How does a protein get a grip on a surface that is both greasy and polar? Our site on deazaflavin-dependent nitroreductase mixes aromatic and aliphatic side chains with exposed backbone groups and a few charges. A binder has to cover the nonpolar parts while compensating any polar group that it takes away from water.

Here is the target: MSDFNKDIIEEFRTNNGTVSAMGFGRALVLVHSVGAKSGEPRINPLVALRDEDGWLIPASAGGSPKNPAWYYNLVAQPAIEIEYADDEGGISTAKVSARELTGAERDAAWKRFEERSEGFAKYQETAGDRVIPVFRLDPR

And here is our starting binder, a nanobody: QLQLVESGGGLVQAGGSLRLSCTASGSDLDQGWFRQGPGKEREFVAVIFRDNGRTYYVDSVKGRFTISRDNAKNTLYLQMNSLKSEDTAVYYCAAIDWWDVSAVYWGKGTRVTVSS

Structure prediction before any mutation:
């Protein structure tokens, strides 16, 4: 885990899910996964969009031509937990199943990411042949 | 391929000013500055978003530091005024994926030393 990841997780946990660094506010979700090769627990602070009772997360990796490591973790073990900033000013946890979106469902989610950030379309250009995956975190 | 090259560091007296530059090529990520002081972990300083130009600063530099970008030159700047000894650090240019905190890409850094 990078020094910056550690700082973000610490602020999230000690400030009721609010992270002022870089303007994250209450948009972060701490995704808990199992390393696909190592079997070790992993935590990734990701920005998520709320989608009814679930969440949408993009495997953007900054527009890299390769998927982030956590993508493979979620494919291998989709039954995970997340920590999120709840509507009551605190932190809640949820058991979720990470479902990779396809077709029209994926395209609709992608549009929502682009509406949230104009630079998001550029990520797809720099990713080249990699179609950036999108997961929905479905409550279970 | 992403390349980040910082310049402009040096020795400066407290109360003085410096301007750091970073040339970035290869990606259209949001850009920012981080720093690592002696015996400290690397900390966020400032970010500027490419899509709307919005900026965010750590509280300790607000009102003293200004982040900006010249898109025609693909160059990021950090104007540092009213420098304090606490600002002594290696300053890193960064390319940032706001959606995935682990996807931060760093330059080599440029040293700033603020003498009293």
């Amino acid at each position: 885990m990078s020094d910056f990841n550690k700082d973000i997780i610490e602020e999230f946990r000690t400030n009721n899910g609010t992270v002022s660094a870089m303007g994250f506010g209450r948009a972060l979700v701490l995704v808990h996964s199992v390393g696909a090769k190592s079997g070790e627990p992993r935590i990734n602070p990701l920005v998520a969009l709320r989608d009814e009772d679930g969440w949408l997360i993009p495997a953007s990796a900054g527009g890299s031509p390769k998927n982030p490591a956590w993508y493979y973790n979620l494919v291998a073990q989709p039954a995970i937990e997340i920590e999120y900033a709840d509507d009551e000013g605190g932190i809640s946890t949820a058991k979720v199943s990470a479902r990779e979106l396809t077709g029209a469902e994926r395209d609709a989610a992608w549009k929502r990411f682009e509406e949230r950030s104009e630079g998001f379309a550029k990520y797809q250009e720099t990713a080249g042949d990699r179609v950036i995956p999108v997961f929905r975190l479905d409550p279970r | 391929q992403l390349q980040l090259v910082e310049s402009g560091g040096g020795l400066v007296q407290a109360g003085g000013s410096l301007r750091l530059s970073c040339t970035a090529s290869g990606s259209d990520l949001d850009q920012g500055w981080f720093r690592q002081g002696p015996g400290k972990e690397r900390e966020f300083v400032a970010v500027i978003f490419r899509d709307n130009g919005r900026t965010y600063y750590v509280d300790s530099v607000k009102g003293r530091f200004t982040i900006s970008r010249d898109n025609a030159k693909n160059t990021l700047y950090l104007q540092m005024n009213s420098l304090k000894s606490e600002d002594t650090a290696v300053y890193y240019c960064a390319a940032i994926d706001w959606w995935d905190v682990s996807a931060v890409y760093w330059g080599k850094g440029t040293r700033v030393t603020v003498s009293s």

Residues are numbered sequentially along each chain, without an antibody numbering scheme. All structures and outcomes here are computed predictions, and none has been checked by experiment. Each variant makes substitutions in the best binder so far, which we'll call the working design.

We begin with D28S/L29Y/W99M/S102Q, and predicted affinity worsens. The binder's Trp99 lies against Val47, Leu49, Pro58, Phe113, Arg116 and Phe120 of the target. Methionine keeps the backbone hydrogen bond to target Val47 but no longer reaches Leu49, Pro58 or Arg116. Serine at 28 also gives up a salt bridge to target Lys122, although the new Tyr29 adds a hydrogen bond. An underfilled pocket is a plausible cause, but we can't separate it from the other changes.

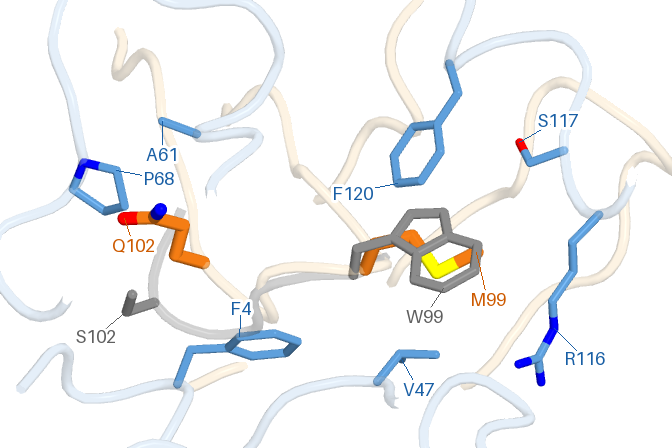
W99M and S102Q near target Phe4, Val47, Arg116 and Phe120, with old side chains gray, new ones orange and target residues blue. In every panel, a dashed line is a polar contact in that particular model; the discussion ignores those that don't recur across predictions.

With D100V in place, the binder is predicted to outbind the working design. Its Asp100 rests on target Leu46 and hydrogen-bonds to Trp70, while valine keeps only the Leu46 contact. Hydrogen bonds to the target's Pro45 and Ala61 backbone also disappear, and packing around Ala61 shifts. These contacts don't readily explain the gain, but we carry Val100 forward.

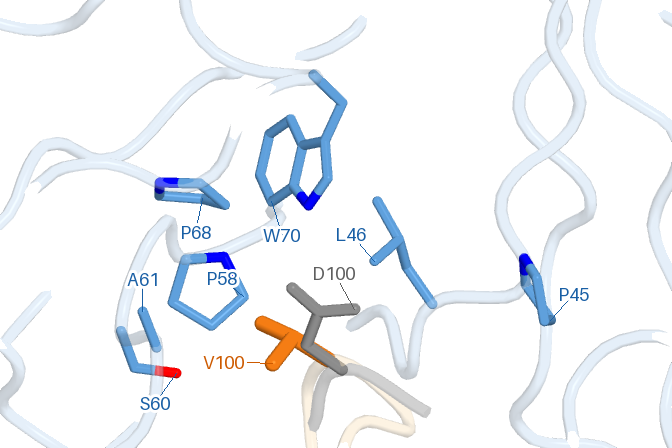
D100V beside target Leu46, Ala61 and Trp70.

It would seem that W98H/W99V/V100L/V104H leaves predicted affinity far lower. No reliable bound structure emerges, so we can only look at what is removed. The binder's Trp98 covers target Met22, Phe24 and Val47, and its Trp99 fills the neighboring pocket. Shrinking both probably sacrifices much of the buried nonpolar surface.

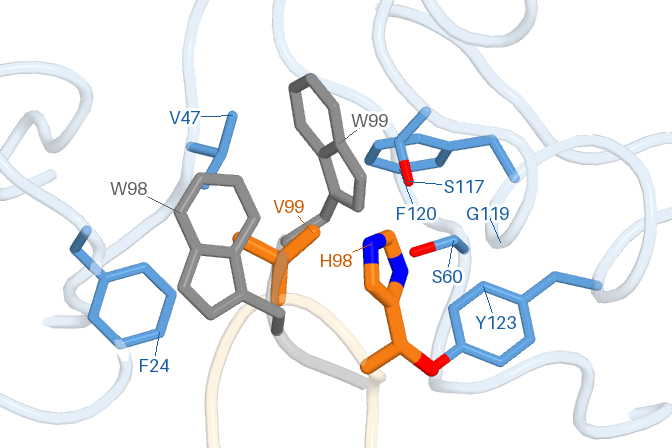
W98H and W99V among target Phe24, Val47, Phe120 and Tyr123.

Now take F49L/W98Y/V101P/S102G. Computed affinity improves, and we adopt the whole set. The binder's Leu49 still touches target Met22, and its Tyr98 keeps tryptophan's packing partners while losing the hydrogen bond to the Met22 backbone. Pro101 takes over valine's place against target Phe4, Ile8, Phe24 and Pro45, and the backbone of Gly102 gains a hydrogen bond to target Asn5. Proline restricts a backbone and glycine permits unusual turns, so together they may suit this loop's bound shape.

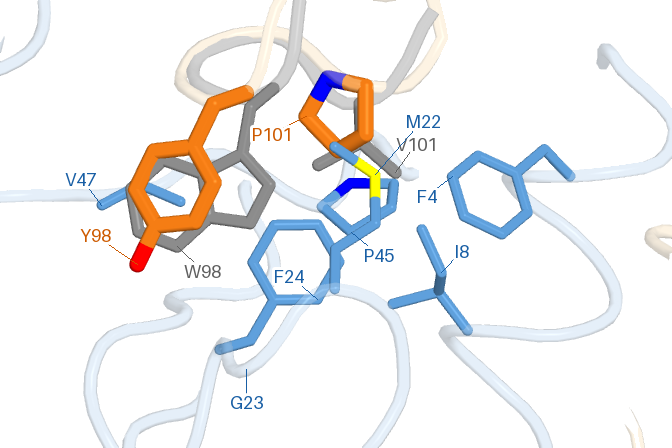
V101P and W98Y with target Phe4, Ile8, Met22 and Phe24.

With D30S/L49N/N52D/P101V, the binder is expected to fall far short of the working design. Its placement on the target becomes uncertain. In the working design, Asp30 and Leu49 both touch target Met22, while Asn52 has no steady partner. We have already seen valine accommodated at 101, so the trouble may lie in the changes around Met22, or in pairing valine with the new glycine.

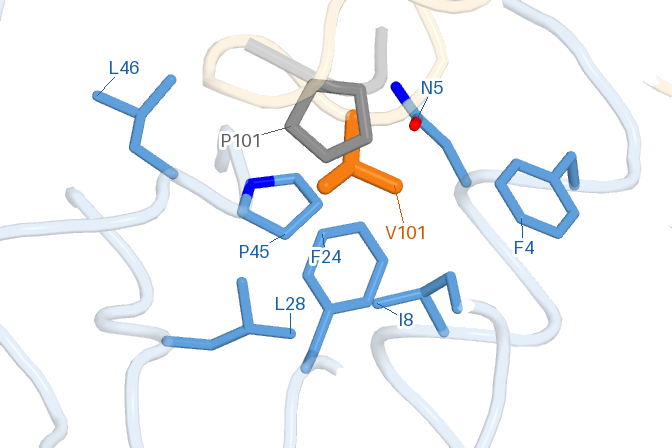
P101V near target Phe4, Ile8, Phe24 and Pro45.

The reversal V100D appears to leave predicted affinity higher, and aspartate returns to the working design. Valine here leans on target Leu46 and Trp70; aspartate keeps the first contact and accepts a hydrogen bond from the second. Notice that the same exchange has now been favored in both directions. The preference presumably depends on the surrounding loop, which has changed in between.

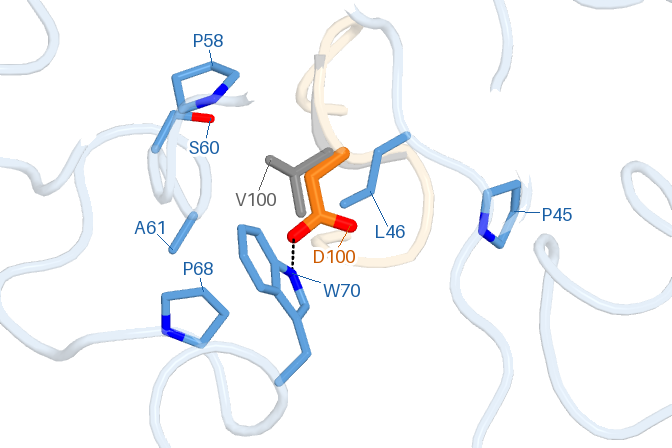
V100D beside target Leu46, Pro68 and Trp70.

We turn to D28Y/L49A/D100S/V104Y, and modelled affinity worsens. Serine at 100 still hydrogen-bonds to target Trp70 but loses Leu46, and alanine at 49 hardly reaches target Met22. The tyrosines add contacts with the target's Tyr123 and Ala61, which apparently don't make up for the packing lost.

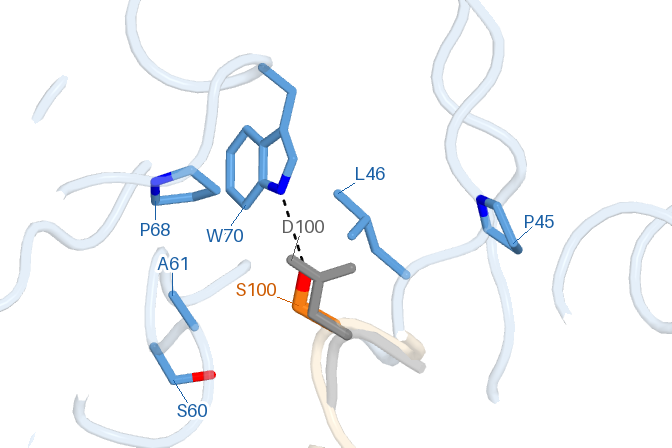
D100S with target Pro45, Leu46 and Trp70.

With Q31K in place, the binder is predicted to roughly match the working design. Neither glutamine nor lysine holds a steady contact with the target, which fits a neutral result. We stay with glutamine.

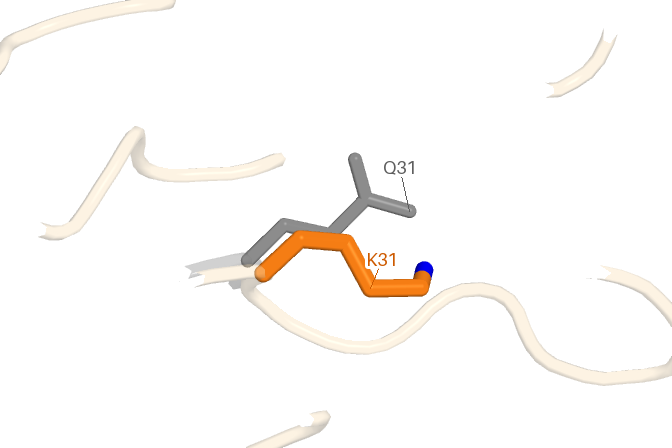
Q31K, with no target residue close enough to draw.

It would seem that D28I/I96L/Y98R/D100G leaves computed affinity much lower. Arginine at 98 loses target Val47 and brings a charge up against nonpolar Met22 and Phe24. Glycine at 100 has no side chain to bond with target Trp70, and leucine at 96 loses target Phe4. Any of these could contribute, despite the wider contacts of isoleucine at 28.

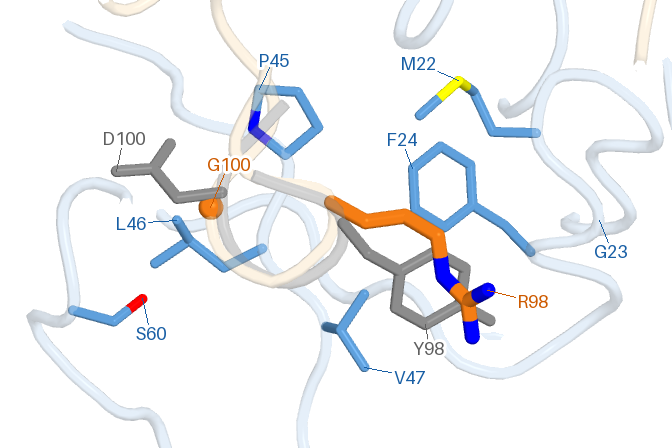
Y98R and D100G near target Met22, Phe24, Leu46 and Val47.

Consider Q31K/R54N/V104I. Predicted affinity improves, and this becomes our working design. Valine at 104 only grazes target Phe4, whereas isoleucine, one carbon larger, settles against the ring. Positions 31 and 54 have no steady partner before or after. That makes isoleucine the tempting explanation, but it isn't tested alone, and the binder's Arg50 and Asp51 also pick up contacts with target Gly119 and Ser117.

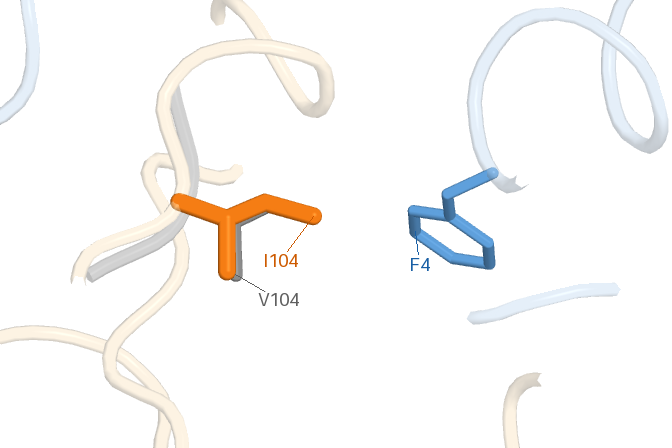
V104I beside target Phe4.

Carrying V47L/I96F/D100S/G102R, the binder is expected to underperform the working design by a wide margin. Serine at 100 now only brushes target Leu46 and Trp70, and arginine at 102 loses glycine's backbone hydrogen bond to target Asn5. The binder's Asp97 also loses its bond to target Tyr123. The larger residues at 47 and 96 still touch target Met22, so a disturbed hydrogen-bond network is one reasonable reading, even though binder Tyr98 gains bonds of its own.

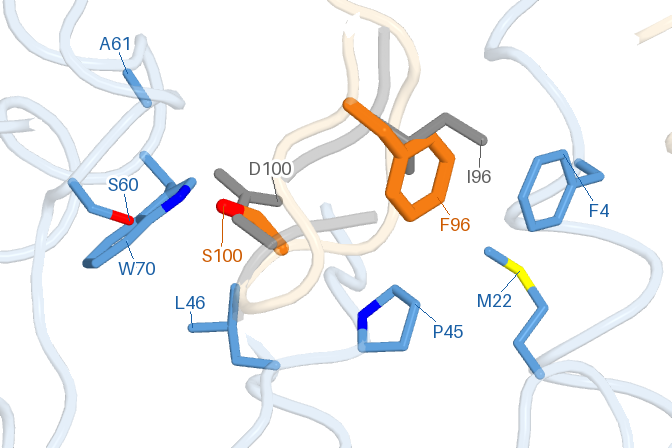
D100S and I96F among target Phe4, Met22, Leu46 and Trp70.

D28A/Y98R/W99L/D100T seems to leave modelled affinity far lower. There is no trustworthy bound arrangement to inspect. The substitutions remove both aromatic rings around target Val47, along with the aspartate that bonds to target Trp70, so the center of the interface probably loses too much at once.

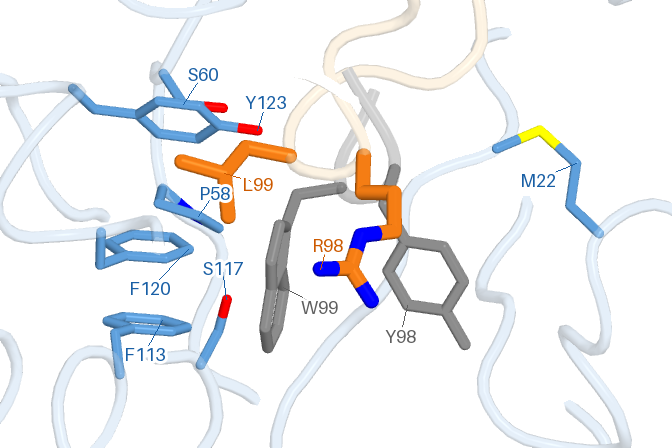
W99L and Y98R laid onto the earlier design's pose, near target Met22, Phe113 and Phe120.

Now Y98W, on its own: predicted affinity is about maintained. Both rings cover target Met22, Phe24 and Val47. Tryptophan adds a hydrogen bond to the Met22 backbone without a clear benefit, which suggests that the shared aromatic packing matters more. We keep tyrosine.

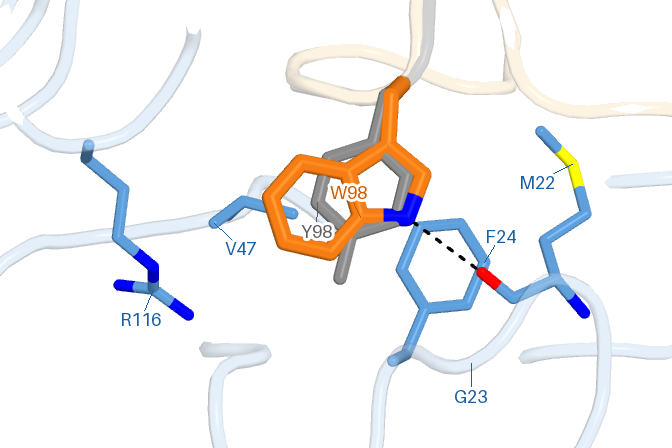
Y98W against target Met22, Phe24 and Val47.

With D28N in place, the binder appears to match the working design in computed affinity. Asparagine stays against target Lys122 and adds a hydrogen bond to the backbone of target Gly119. The negative charge seems dispensable here, but with no clear gain, aspartate stays.

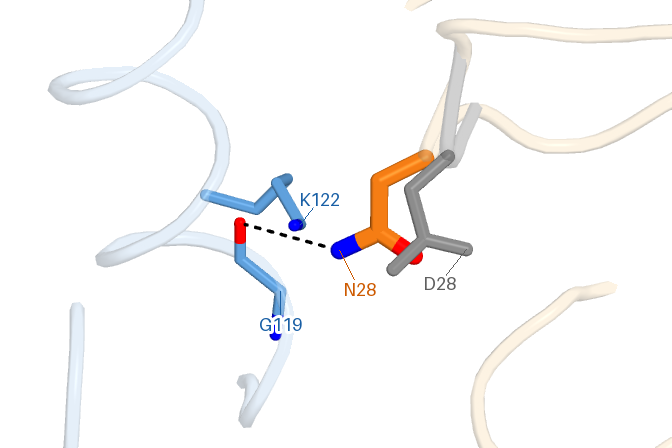
D28N beside target Gly119 and Lys122.

It would seem that P101Y leaves predicted affinity far lower. Proline nestles against target Phe4, Ile8 and Phe24, whereas the tyrosine variant can't be placed with confidence. Here a single substitution is responsible. Since valine also fits this position in earlier designs, excess bulk is a likely reason, perhaps together with the loss of proline's backbone constraint.

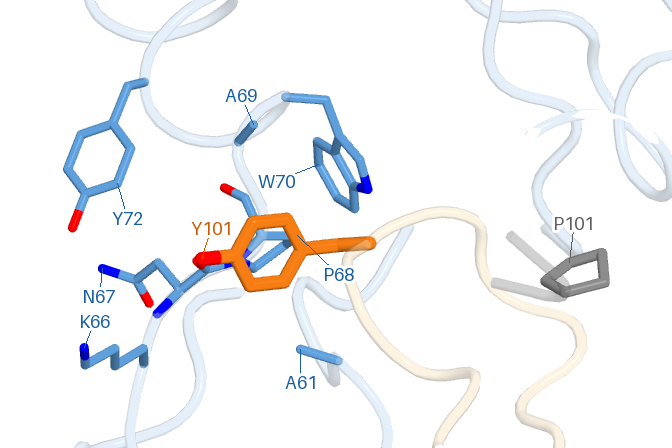
P101Y laid onto the earlier design's pose, near target Ala61, Pro68, Trp70 and Tyr72.

The best design overall therefore carries Q31K/F49L/R54N/W98Y/V101P/S102G/V104I. Its interface is modelled with confidence, and it is predicted to bind far better than the start.

Here is its sequence: QLQLVESGGGLVQAGGSLRLSCTASGSDLDKGWFRQGPGKEREFVAVILRDNGNTYYVDSVKGRFTISRDNAKNTLYLQMNSLKSEDTAVYYCAAIDYWDPGAIYWGKGTRVTVSS

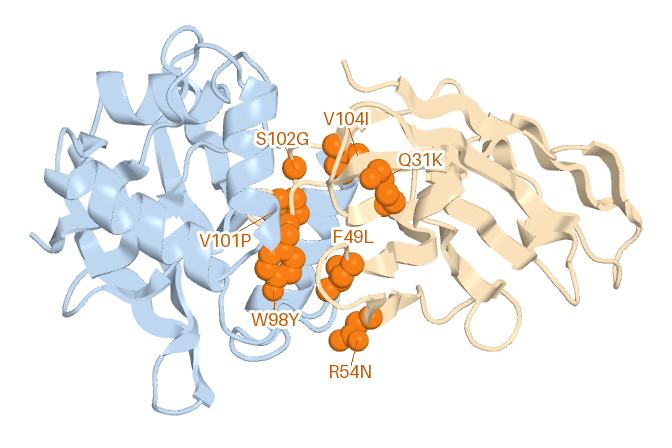
The final complex, with the target pale blue, the binder pale orange and side chains that differ from the start as orange spheres.

So what does this target want? The predictions favor an interface carried by the binder's third hypervariable loop. They favor an aromatic residue at 98, tyrosine or tryptophan, over target Met22 and Phe24, and tryptophan at 99 in the pocket lined by target Val47, Phe113 and Phe120. Aspartates flank these rings. Asp97, never varied, hydrogen-bonds to target Ser60, Tyr123 and nearby backbone, while Asp100 bonds to target Trp70 and is preferred to valine in the remodelled loop. Beyond them, the favored combination is a compact proline at 101, glycine at 102 and isoleucine at 104, against the target's first helix.

The clearest thing to avoid is a large ring at 101. Smaller residues at 99, arginine at 98, and serine or glycine at 100 also appear only in variants predicted to bind less well, though always alongside other substitutions. Binder positions 28 and 31 look more forgiving.